Designing a minibinder against a CHRD domain-containing protein

The target is a CHRD domain-containing protein from a Gemmatimonadota bacterium.

Target sequence: MASRYFLGNLLVLAVLAAACGDDETGPSEERFASVLSGAGEVPAVATSASGSASLKLRGSTMDVTVSVSNLGGAFAVHIHGPATTGQEADPVVGLPIADGVTSGTLASVTGATATSLRGLTVMKGTVSFDSALVLIRKGLAYINVHTEANPDGEIRGHIGKSATSNPDPPGGGGY

Starting binder: MTAEEFLLKFISKMPQFTPEKAKEAAATIAKQLEEFRAQGLSPEEILQKLSQIDWKKYIKDERKSKKAADIMYDVLLKVAQ

In silico complex, binder last:
Amino acid sequence: MASRYFLGNLLVLAVLAAACGDDETGPSEERFASVLSGAGEVPAVATSASGSASLKLRGSTMDVTVSVSNLGGAFAVHIHGPATTGQEADPVVGLPIADGVTSGTLASVTGATATSLRGLTVMKGTVSFDSALVLIRKGLAYINVHTEANPDGEIRGHIGKSATSNPDPPGGGGY
Amino acid sequence: MTAEEFLLKFISKMPQFTPEKAKEAAATIAKQLEEFRAQGLSPEEILQKLSQIDWKKYIKDERKSKKAADIMYDVLLKVAQ
């Protein structure tokens, strides 16, 4: 009994498992974005500089890219939290930045984890890299770009959930 | 521009410091930087030593001193080069 249908079912299951058994069962990718401006600073900063950021979180892994326009003298890019718009918070993660960028990609980190930070710095006093990911997921984090002209920050943007490639169908609603 | 002049210009823009404390901090850091370079310390060793600064000496408000320490770490990384 098991031998006959088991062989037939095994071949069918093996074919279906191979067709359905790709490696897409890992943690869902969550996407976040930030629009950085002087108006986002606390207090607001008058500047023509602007920026944007894209973040992808997958379990305990983070990708982050920060791009800028009309920015000079950048010396640091940090993720801060916990804070909402209009609040200030301590930095929790520092990003490695490209030297001398005034327009274009200022920071880009792929595959950062608590054990392989990929050039990120967990800031002194921050509990862990994983706690920074929690702040991002809760909407309690912002990106700040520090410049020589504005050491407290020249452009800031809150990190918010973006339209995602992996939206869960809601049981009863939207996003 | 000297390291002290650069540091003073930078620190003077930080709202956490009074002008008097900005001068004091800039002078102290510049002196320590010169001493560490004379000892042949690498940029990484210099940054490690400069990062031990007790910012509460310059800024009594605990929240402000912590914020200043965070900002200054990146400045110290730059000047330690």
């Amino acid at each position: 009994m098991a031998s006959r249908y088991f062989l037939g079912n095994l071949l069918v299951l093996a074919v279906l498992a191979a067709a359905c058994g790709d490696d897409e069962t890992g943690p869902s990718e969550e996407r976040f974005a930030s629009v950085l401006s002087g108006a986002g600073e606390v207090p607001a900063v008058a500047t023509s500089a602007s920026g944007s950021a894209s973040l992808k979180l997958r379990g305990s892994t983070m990708d982050v890219t920060v791009s800028v326009s009309n920015l000079g003298g950048a010396f640091a890019v940090h993720i801060h939290g916990p804070a909402t718009t209009g609040q200030e918070a301590d930095p929790v993660v520092g990003l490695p930045i490209a030297d001398g960028v005034t327009s274009g990609t200022l920071a880009s980190v792929t595959g950062a984890t608590a054990t392989s930070l990929r050039g990120l710095t967990v800031m002194k006093g921050t509990v862990s890299f994983d706690s920074a990911l929690v702040l991002i997921r809760k909407g309690l984090a912002y990106i700040n770009v520090h410049t020589e002209a504005n050491p407290d920050g020249e452009i800031r943007g809150h990190i918010g959930k973006s339209a995602t490639s992996n939206p869960d169908p809601p049981g009863g609603g939207g996003y | 521009m000297t390291a002290e002049e650069f540091l003073l210009k930078f620190i003077s823009k930080m709202p956490q410091f009074t002008p008097e404390k900005a001068k004091e901090a800039a002078a102290t850091i510049a002196k320590q930087l010169e001493e560490f370079r004379a000892q042949g310390l690498s940029p990484e060793e210099i940054l490690q030593k400069l990062s031990q600064i007790d910012w509460k000496k310059y800024i009594k408000d605990e929240r402000k001193s912590k914020k200043a320490a965070d900002i200054m770490y990146d400045v110290l990384l730059k000047v330690a080069q």

Every structure and binding outcome here is a prediction, with no measured affinity behind it.

The first mutant is D74E. In the fourth helix of the binder, D74 rests against target F75 and A76 and hydrogen-bonds to target H78. Against the target, D74E makes for a better predicted binder, and it becomes the parent, the design on which the next swaps are made. The glutamate keeps those contacts and also lies against H78, while binder K67 gains a salt bridge to target D152. The extra methylene probably lets the acid settle more closely on this patch.

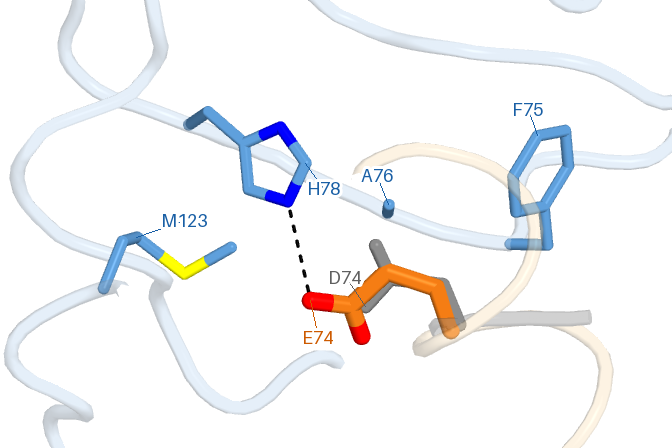
D74E near target F75, A76, H78 and M123, with the old side chain in gray, the new one in orange and target residues in blue. The close-ups each come from a single predicted structure, whose polar contacts are dashed; some don't hold up in repeat predictions, and the text doesn't count them.

The next swap is W55Y, at a binder loop residue with no steady target contact. In silico, the variant's affinity declines sharply relative to the parent, and the swap is dropped. The binder can no longer be placed on the target with confidence. No direct contact explains this, though a smaller ring could alter how the loop sits against the binder's own helices.

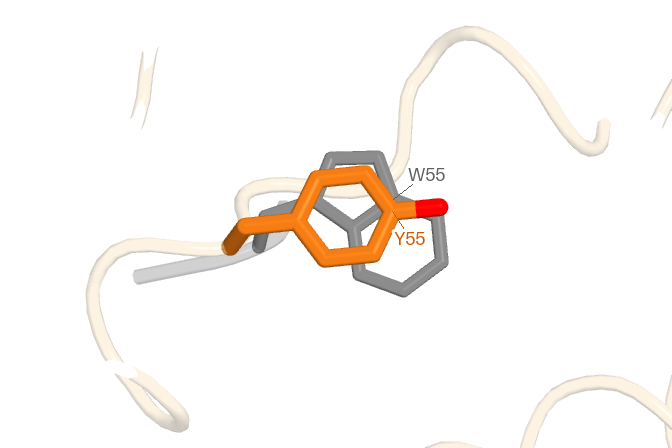
W55Y, with no target residue close enough to be drawn.

P15S, K67H and D70S come together. Binder P15, in a loop, touches target D152. On the fourth helix, K67 forms salt bridges with target E88 and D152, and D70 touches target P91 while lying near the like charge of target D90. When introduced into this binder, the three swaps severely impair predicted binding, so the parent stays. No reliable pose emerges. Histidine is shorter than lysine and mostly neutral, so lost salt bridges are a plausible cause, but the three effects cannot be separated.

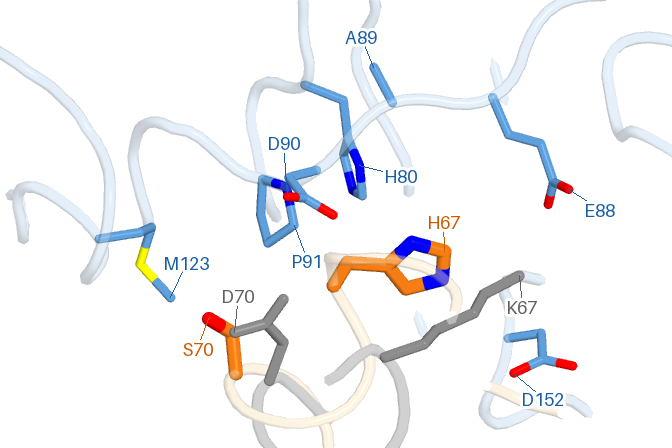
K67H and D70S near target H80, E88, A89, D90, P91, M123 and D152.

Now consider P15K, W55Y and K57Q together. Of these three binder loop residues, only P15 has a steady contact, with target D152. The predicted call is enhanced binding, and all three swaps enter the parent. K15 forms a salt bridge with target E88, hydrogen-bonds to the backbone of target V42, and both touches D152 and hydrogen-bonds to it through its own backbone. Y55 and Q57 make no steady contact, and binder K67 loses its bridge to D152.

Proline has no backbone NH to donate, so replacing it beside an acid makes chemical sense, although no swap here can take sole credit. Notice that W55Y, so costly alone, is tolerated in this company.

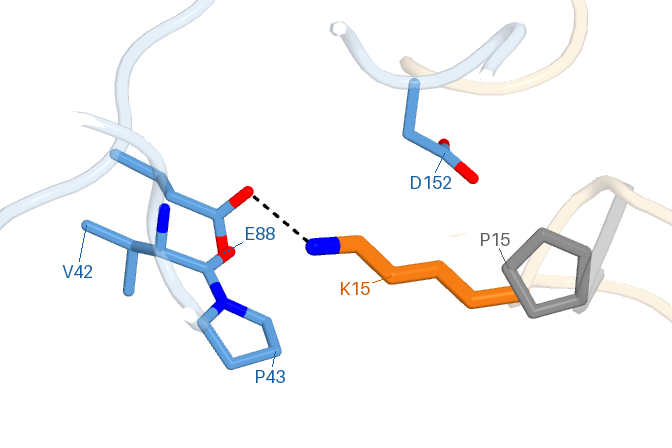
P15K near target V42, P43, E88 and D152.

I71E changes a residue on the binder's fourth helix that lies against target F75, P151 and D152. For this variant, the predicted strength of binding shrinks greatly, and the isoleucine stays. The model finds no dependable placement for the binder. The likely reason is that a carboxylate is poorly hydrated between an aromatic ring and a proline, and is also repelled by D152.

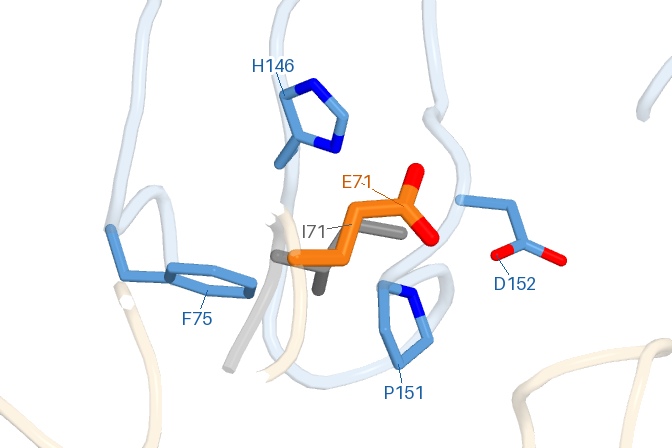
I71E near target F75, H146, P151 and D152.

E74D reverses the first swap. Binder E74 touches target F75, A76 and H78, with a hydrogen bond to the last. Predicted affinity for the target after E74D is improved, and the aspartate is carried forward. It keeps the hydrogen bond and the contacts with F75 and A76, but no longer lies against H78. Binder I71 also loses touch with target P151 and D152. These losses do not explain a gain. Each acid has now beaten the other once, which suggests that the preferred length depends on the rest of the binder.

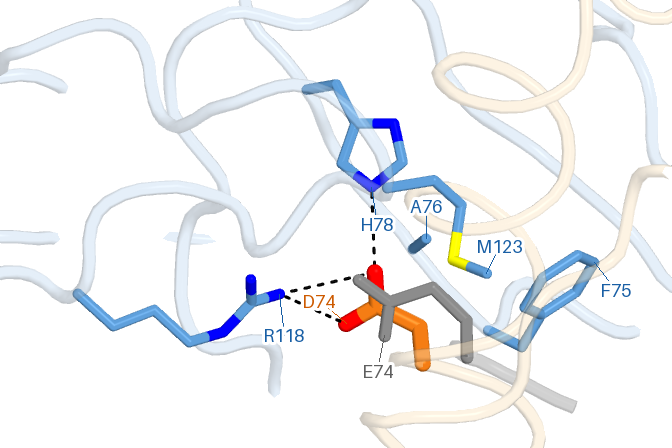
E74D near target F75, A76, H78, R118 and M123.

Y73F removes a hydroxyl from a fourth-helix residue of the binder that has no steady target contact. Against the target, it makes for a much worse predicted binder and is discarded. F73 makes no steady contact either, yet the pose shifts. Binder I71 leaves target F75 and H146 for P151 and D152, and binder D70 comes near the like charge of target D90. The hydroxyl may help set the binder's position indirectly.

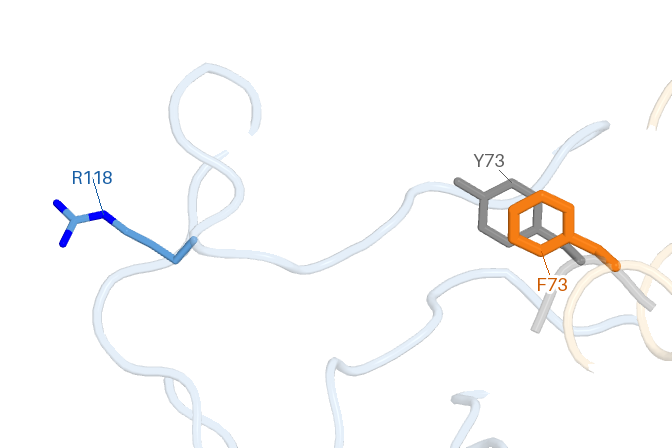
Y73F near target R118.

K9Q sits in the binder's first helix, where K9 touches target E148 and forms a salt bridge with it. In silico, affinity declines relative to the parent, so the lysine is kept. Q9 has no steady contact, and the pose shifts: binder I71 trades target H146 for P151 and D152, and binder D70 again approaches target D90. A neutral amide cannot replace the charge attraction, which may have helped to orient this helix.

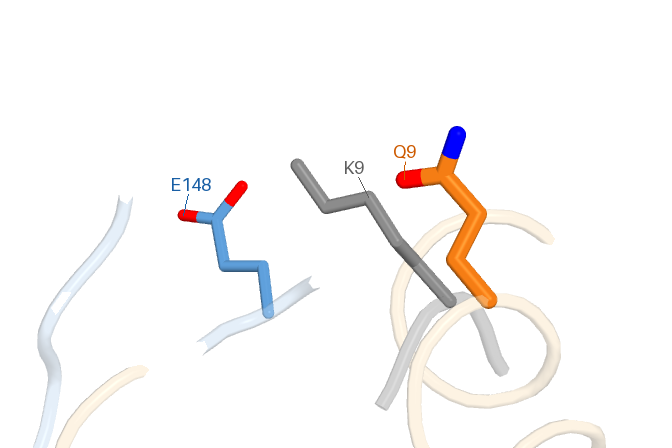
K9Q near target E148.

K15E reverses the charge on the binder loop residue that bridges to target E88 and hydrogen-bonds to V42 and D152. When introduced into this binder, it greatly impairs predicted binding and is not kept. The resulting pose is too uncertain to read contacts from. A glutamate here would face two target acids, E88 and D152, so repulsion is the natural inference.

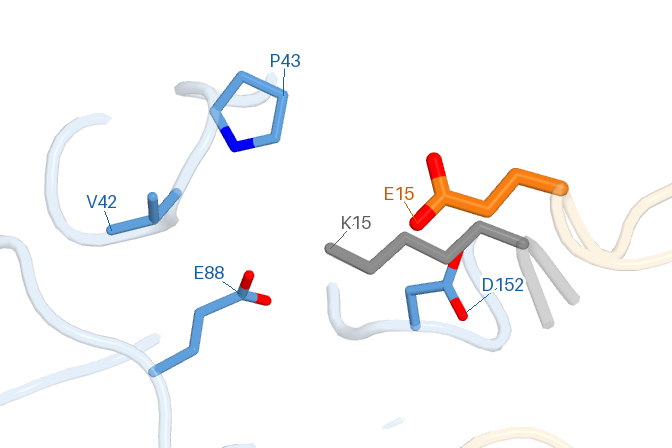
K15E near target V42, P43, E88 and D152.

F6K puts a charge in the binder's first helix, replacing a ring with no steady target contact. Here the prediction is enhanced binding, and K6 joins the parent. The lysine makes no steady contact of its own. Target E148 changes salt-bridge partner from binder K9 to binder K78, and K78 leaves target F75. Added positive charge may suit this acidic surface at a distance, but the contacts give no clear explanation. They do suggest that the bridge from K9 is replaceable.

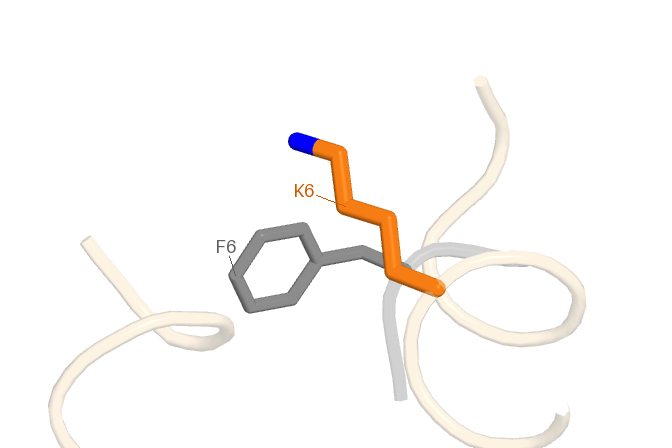
F6K, with no target residue close enough to be drawn.

M14L alters a binder loop residue that rests on target P151. For this variant, the computed strength of binding shrinks, and the methionine is retained. L14 still touches P151 and now touches target D152 too. An added contact need not be a helpful one: the branched leucine may fit the proline less well than flexible methionine, or crowd an acid that prefers polar partners.

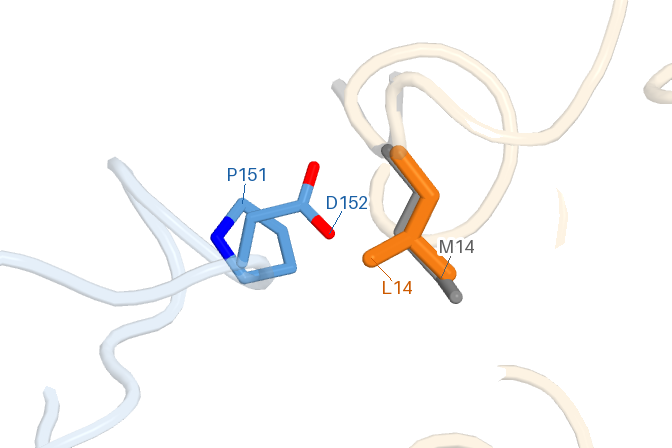
M14L near target P151 and D152.

Next door is K13R. Binder K13, in the first helix, lies against target A149 and P151. Predicted affinity after this swap is greatly reduced, and the parent is unchanged. R13 touches the same two residues, but binder K78 loses its bridge to target E148, I71 moves from target H146 to P151 and D152, and D70 nears target D90. The charge is conserved, so the bulkier guanidinium group may be nudging the rest of the interface out of place.

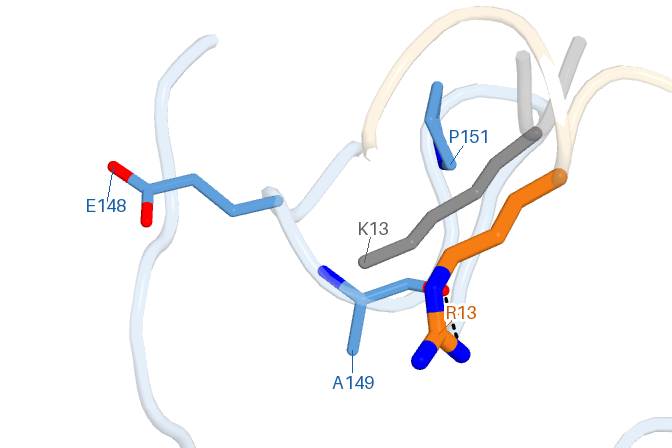
K13R near target E148, A149 and P151.

K13A cuts the same lysine, with its contacts to target A149 and P151, back to a methyl group. Against the target, this makes for a worse predicted binder, though less severely than arginine, and K13 stays. A13 touches only P151, while binder I71 gains a contact with target D152. Taken together, the two mutants suggest that this site suits a long, slender side chain.

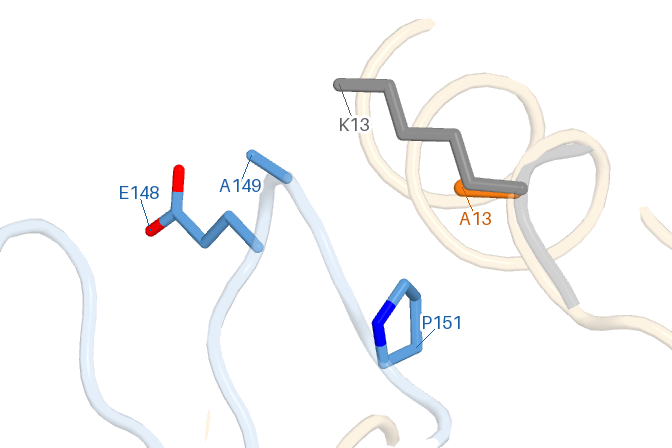
K13A near target E148, A149 and P151.

K15N returns to the binder lysine that engages target V42, E88 and D152. In silico, the variant's affinity is about on par with that of the parent, which keeps its lysine. N15 gives up V42 and E88, but holds the backbone hydrogen bond to D152 and adds a side-chain bond to it. Positive charge therefore seems optional here. What lysine and asparagine share, and glutamate lacks, is a side chain that can donate hydrogen bonds without repelling the nearby acids.

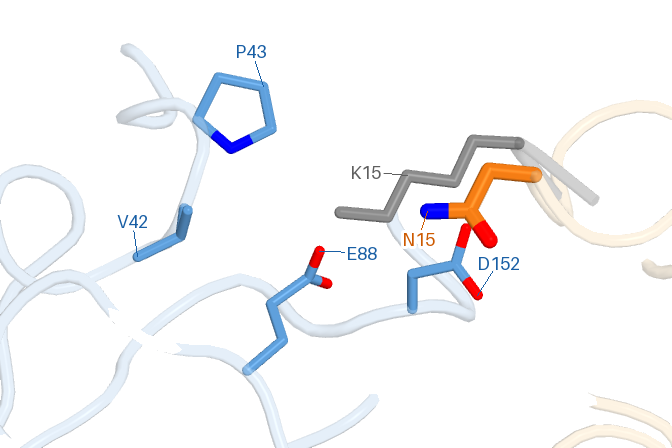
K15N near target V42, P43, E88 and D152.

A69L enlarges a residue in the binder's fourth helix that has no steady target contact. When introduced, it strongly impairs predicted binding and is set aside. L69 finds no steady partner on the target. Binder K67 gains a backbone hydrogen bond to target D90, while K78 loses its bridge to target E148. The added bulk may disturb how the helix sits, although the contacts alone hardly account for so large a drop.

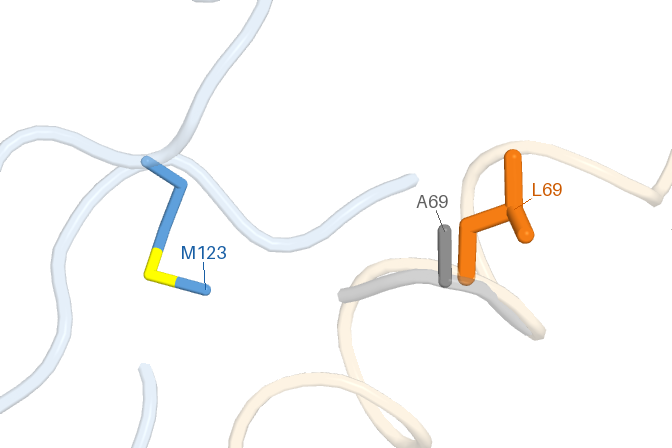
A69L near target M123.

Q16R, I71Q and K78R form one mutant. In the binder loop, Q16 hydrogen-bonds to target D152. On the fourth helix, I71 touches target F75 and H146, and K78 bridges to target E148. The predicted call is much reduced binding, and none of the three is kept. R16 bridges to target D90, Q71 hydrogen-bonds to D152, and R78 touches F75 and bonds to the backbone of target A74. Binder K67 switches from target E88 to D90, D70 leaves target P91, and F10 gains target P151. The new polar contacts apparently do not make up for those lost. A polar residue at 71 is one suspect, given I71E, but it is not isolated here.

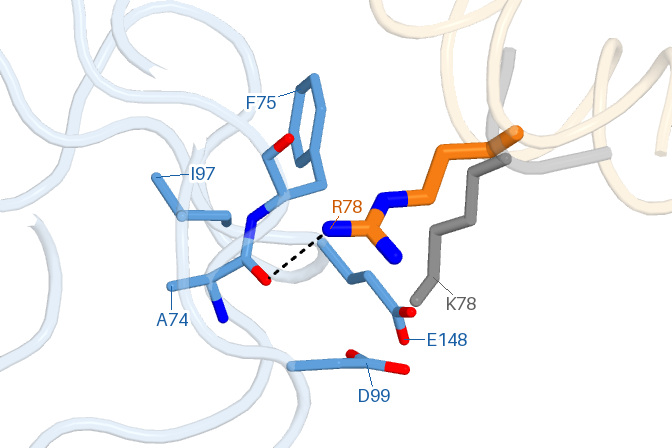
K78R near target A74, F75, I97, D99 and E148.

S65A removes a hydroxyl from the binder's fourth helix, at a position with no steady target contact. For this variant, the predicted strength of binding grows, and A65 is carried forward. The alanine makes no steady contact itself, but three salt bridges appear, from binder K9, K66 and K67 to target E148, D90 and D152 respectively. Binder K13 leaves target A149, and K15 lets go of target V42 and E88. Alanine favors a helix more than serine does, so it may steady the turn that presents K66 and K67.

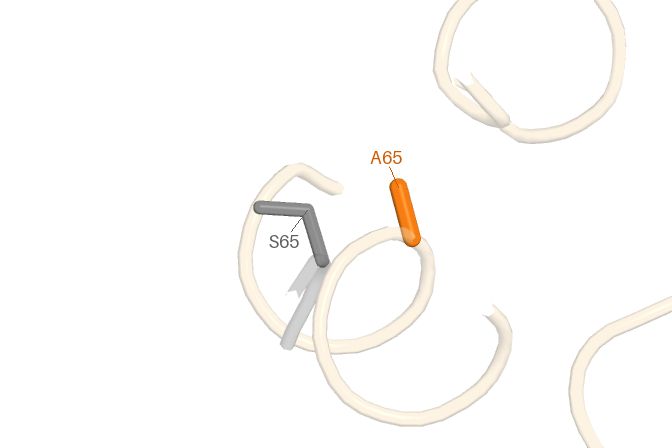
S65A, with no target residue close enough to be drawn.

This last mutant is the best design overall. It carries F6K, P15K, W55Y, K57Q and S65A, with position 74 back at aspartate. It is predicted to bind far better than the starting binder, and its interface is modelled with confidence.

Final binder: MTAEEKLLKFISKMKQFTPEKAKEAAATIAKQLEEFRAQGLSPEEILQKLSQIDYKQYIKDERKAKKAADIMYDVLLKVAQ

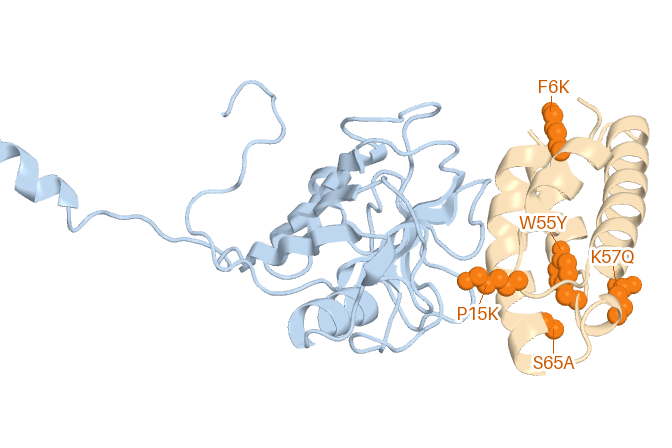
The whole final complex, with the target in pale blue, the binder in pale orange and the side chains that differ from the start as orange spheres.

The predictions favor a binder that covers target F75 and P151 with nonpolar side chains and meets the surrounding acids with lysines and hydrogen-bond donors. In the final design, binder F10 and V75 lie against F75, while M14, I71 and the long side chain of K13 lie against P151. Binder K9 pairs with target E148, K66 with D90, K67 with E88 and D152, and K78 with D99. Target D152 also takes hydrogen bonds from binder Q16 and the backbone of residue 15, where lysine and asparagine serve about equally. An acid at binder position 74 bonds to target H78, and its best length depends on context.

The predictions argue against acids at binder positions 15 and 71, arginine or alanine at 13, leucine at 14 and glutamine at 9. They also call for care at positions with no steady target contact. In the binder's fourth helix they favor alanine at 65 and 69 and tyrosine at 73, and in the loop they accept tyrosine at 55 only alongside other swaps.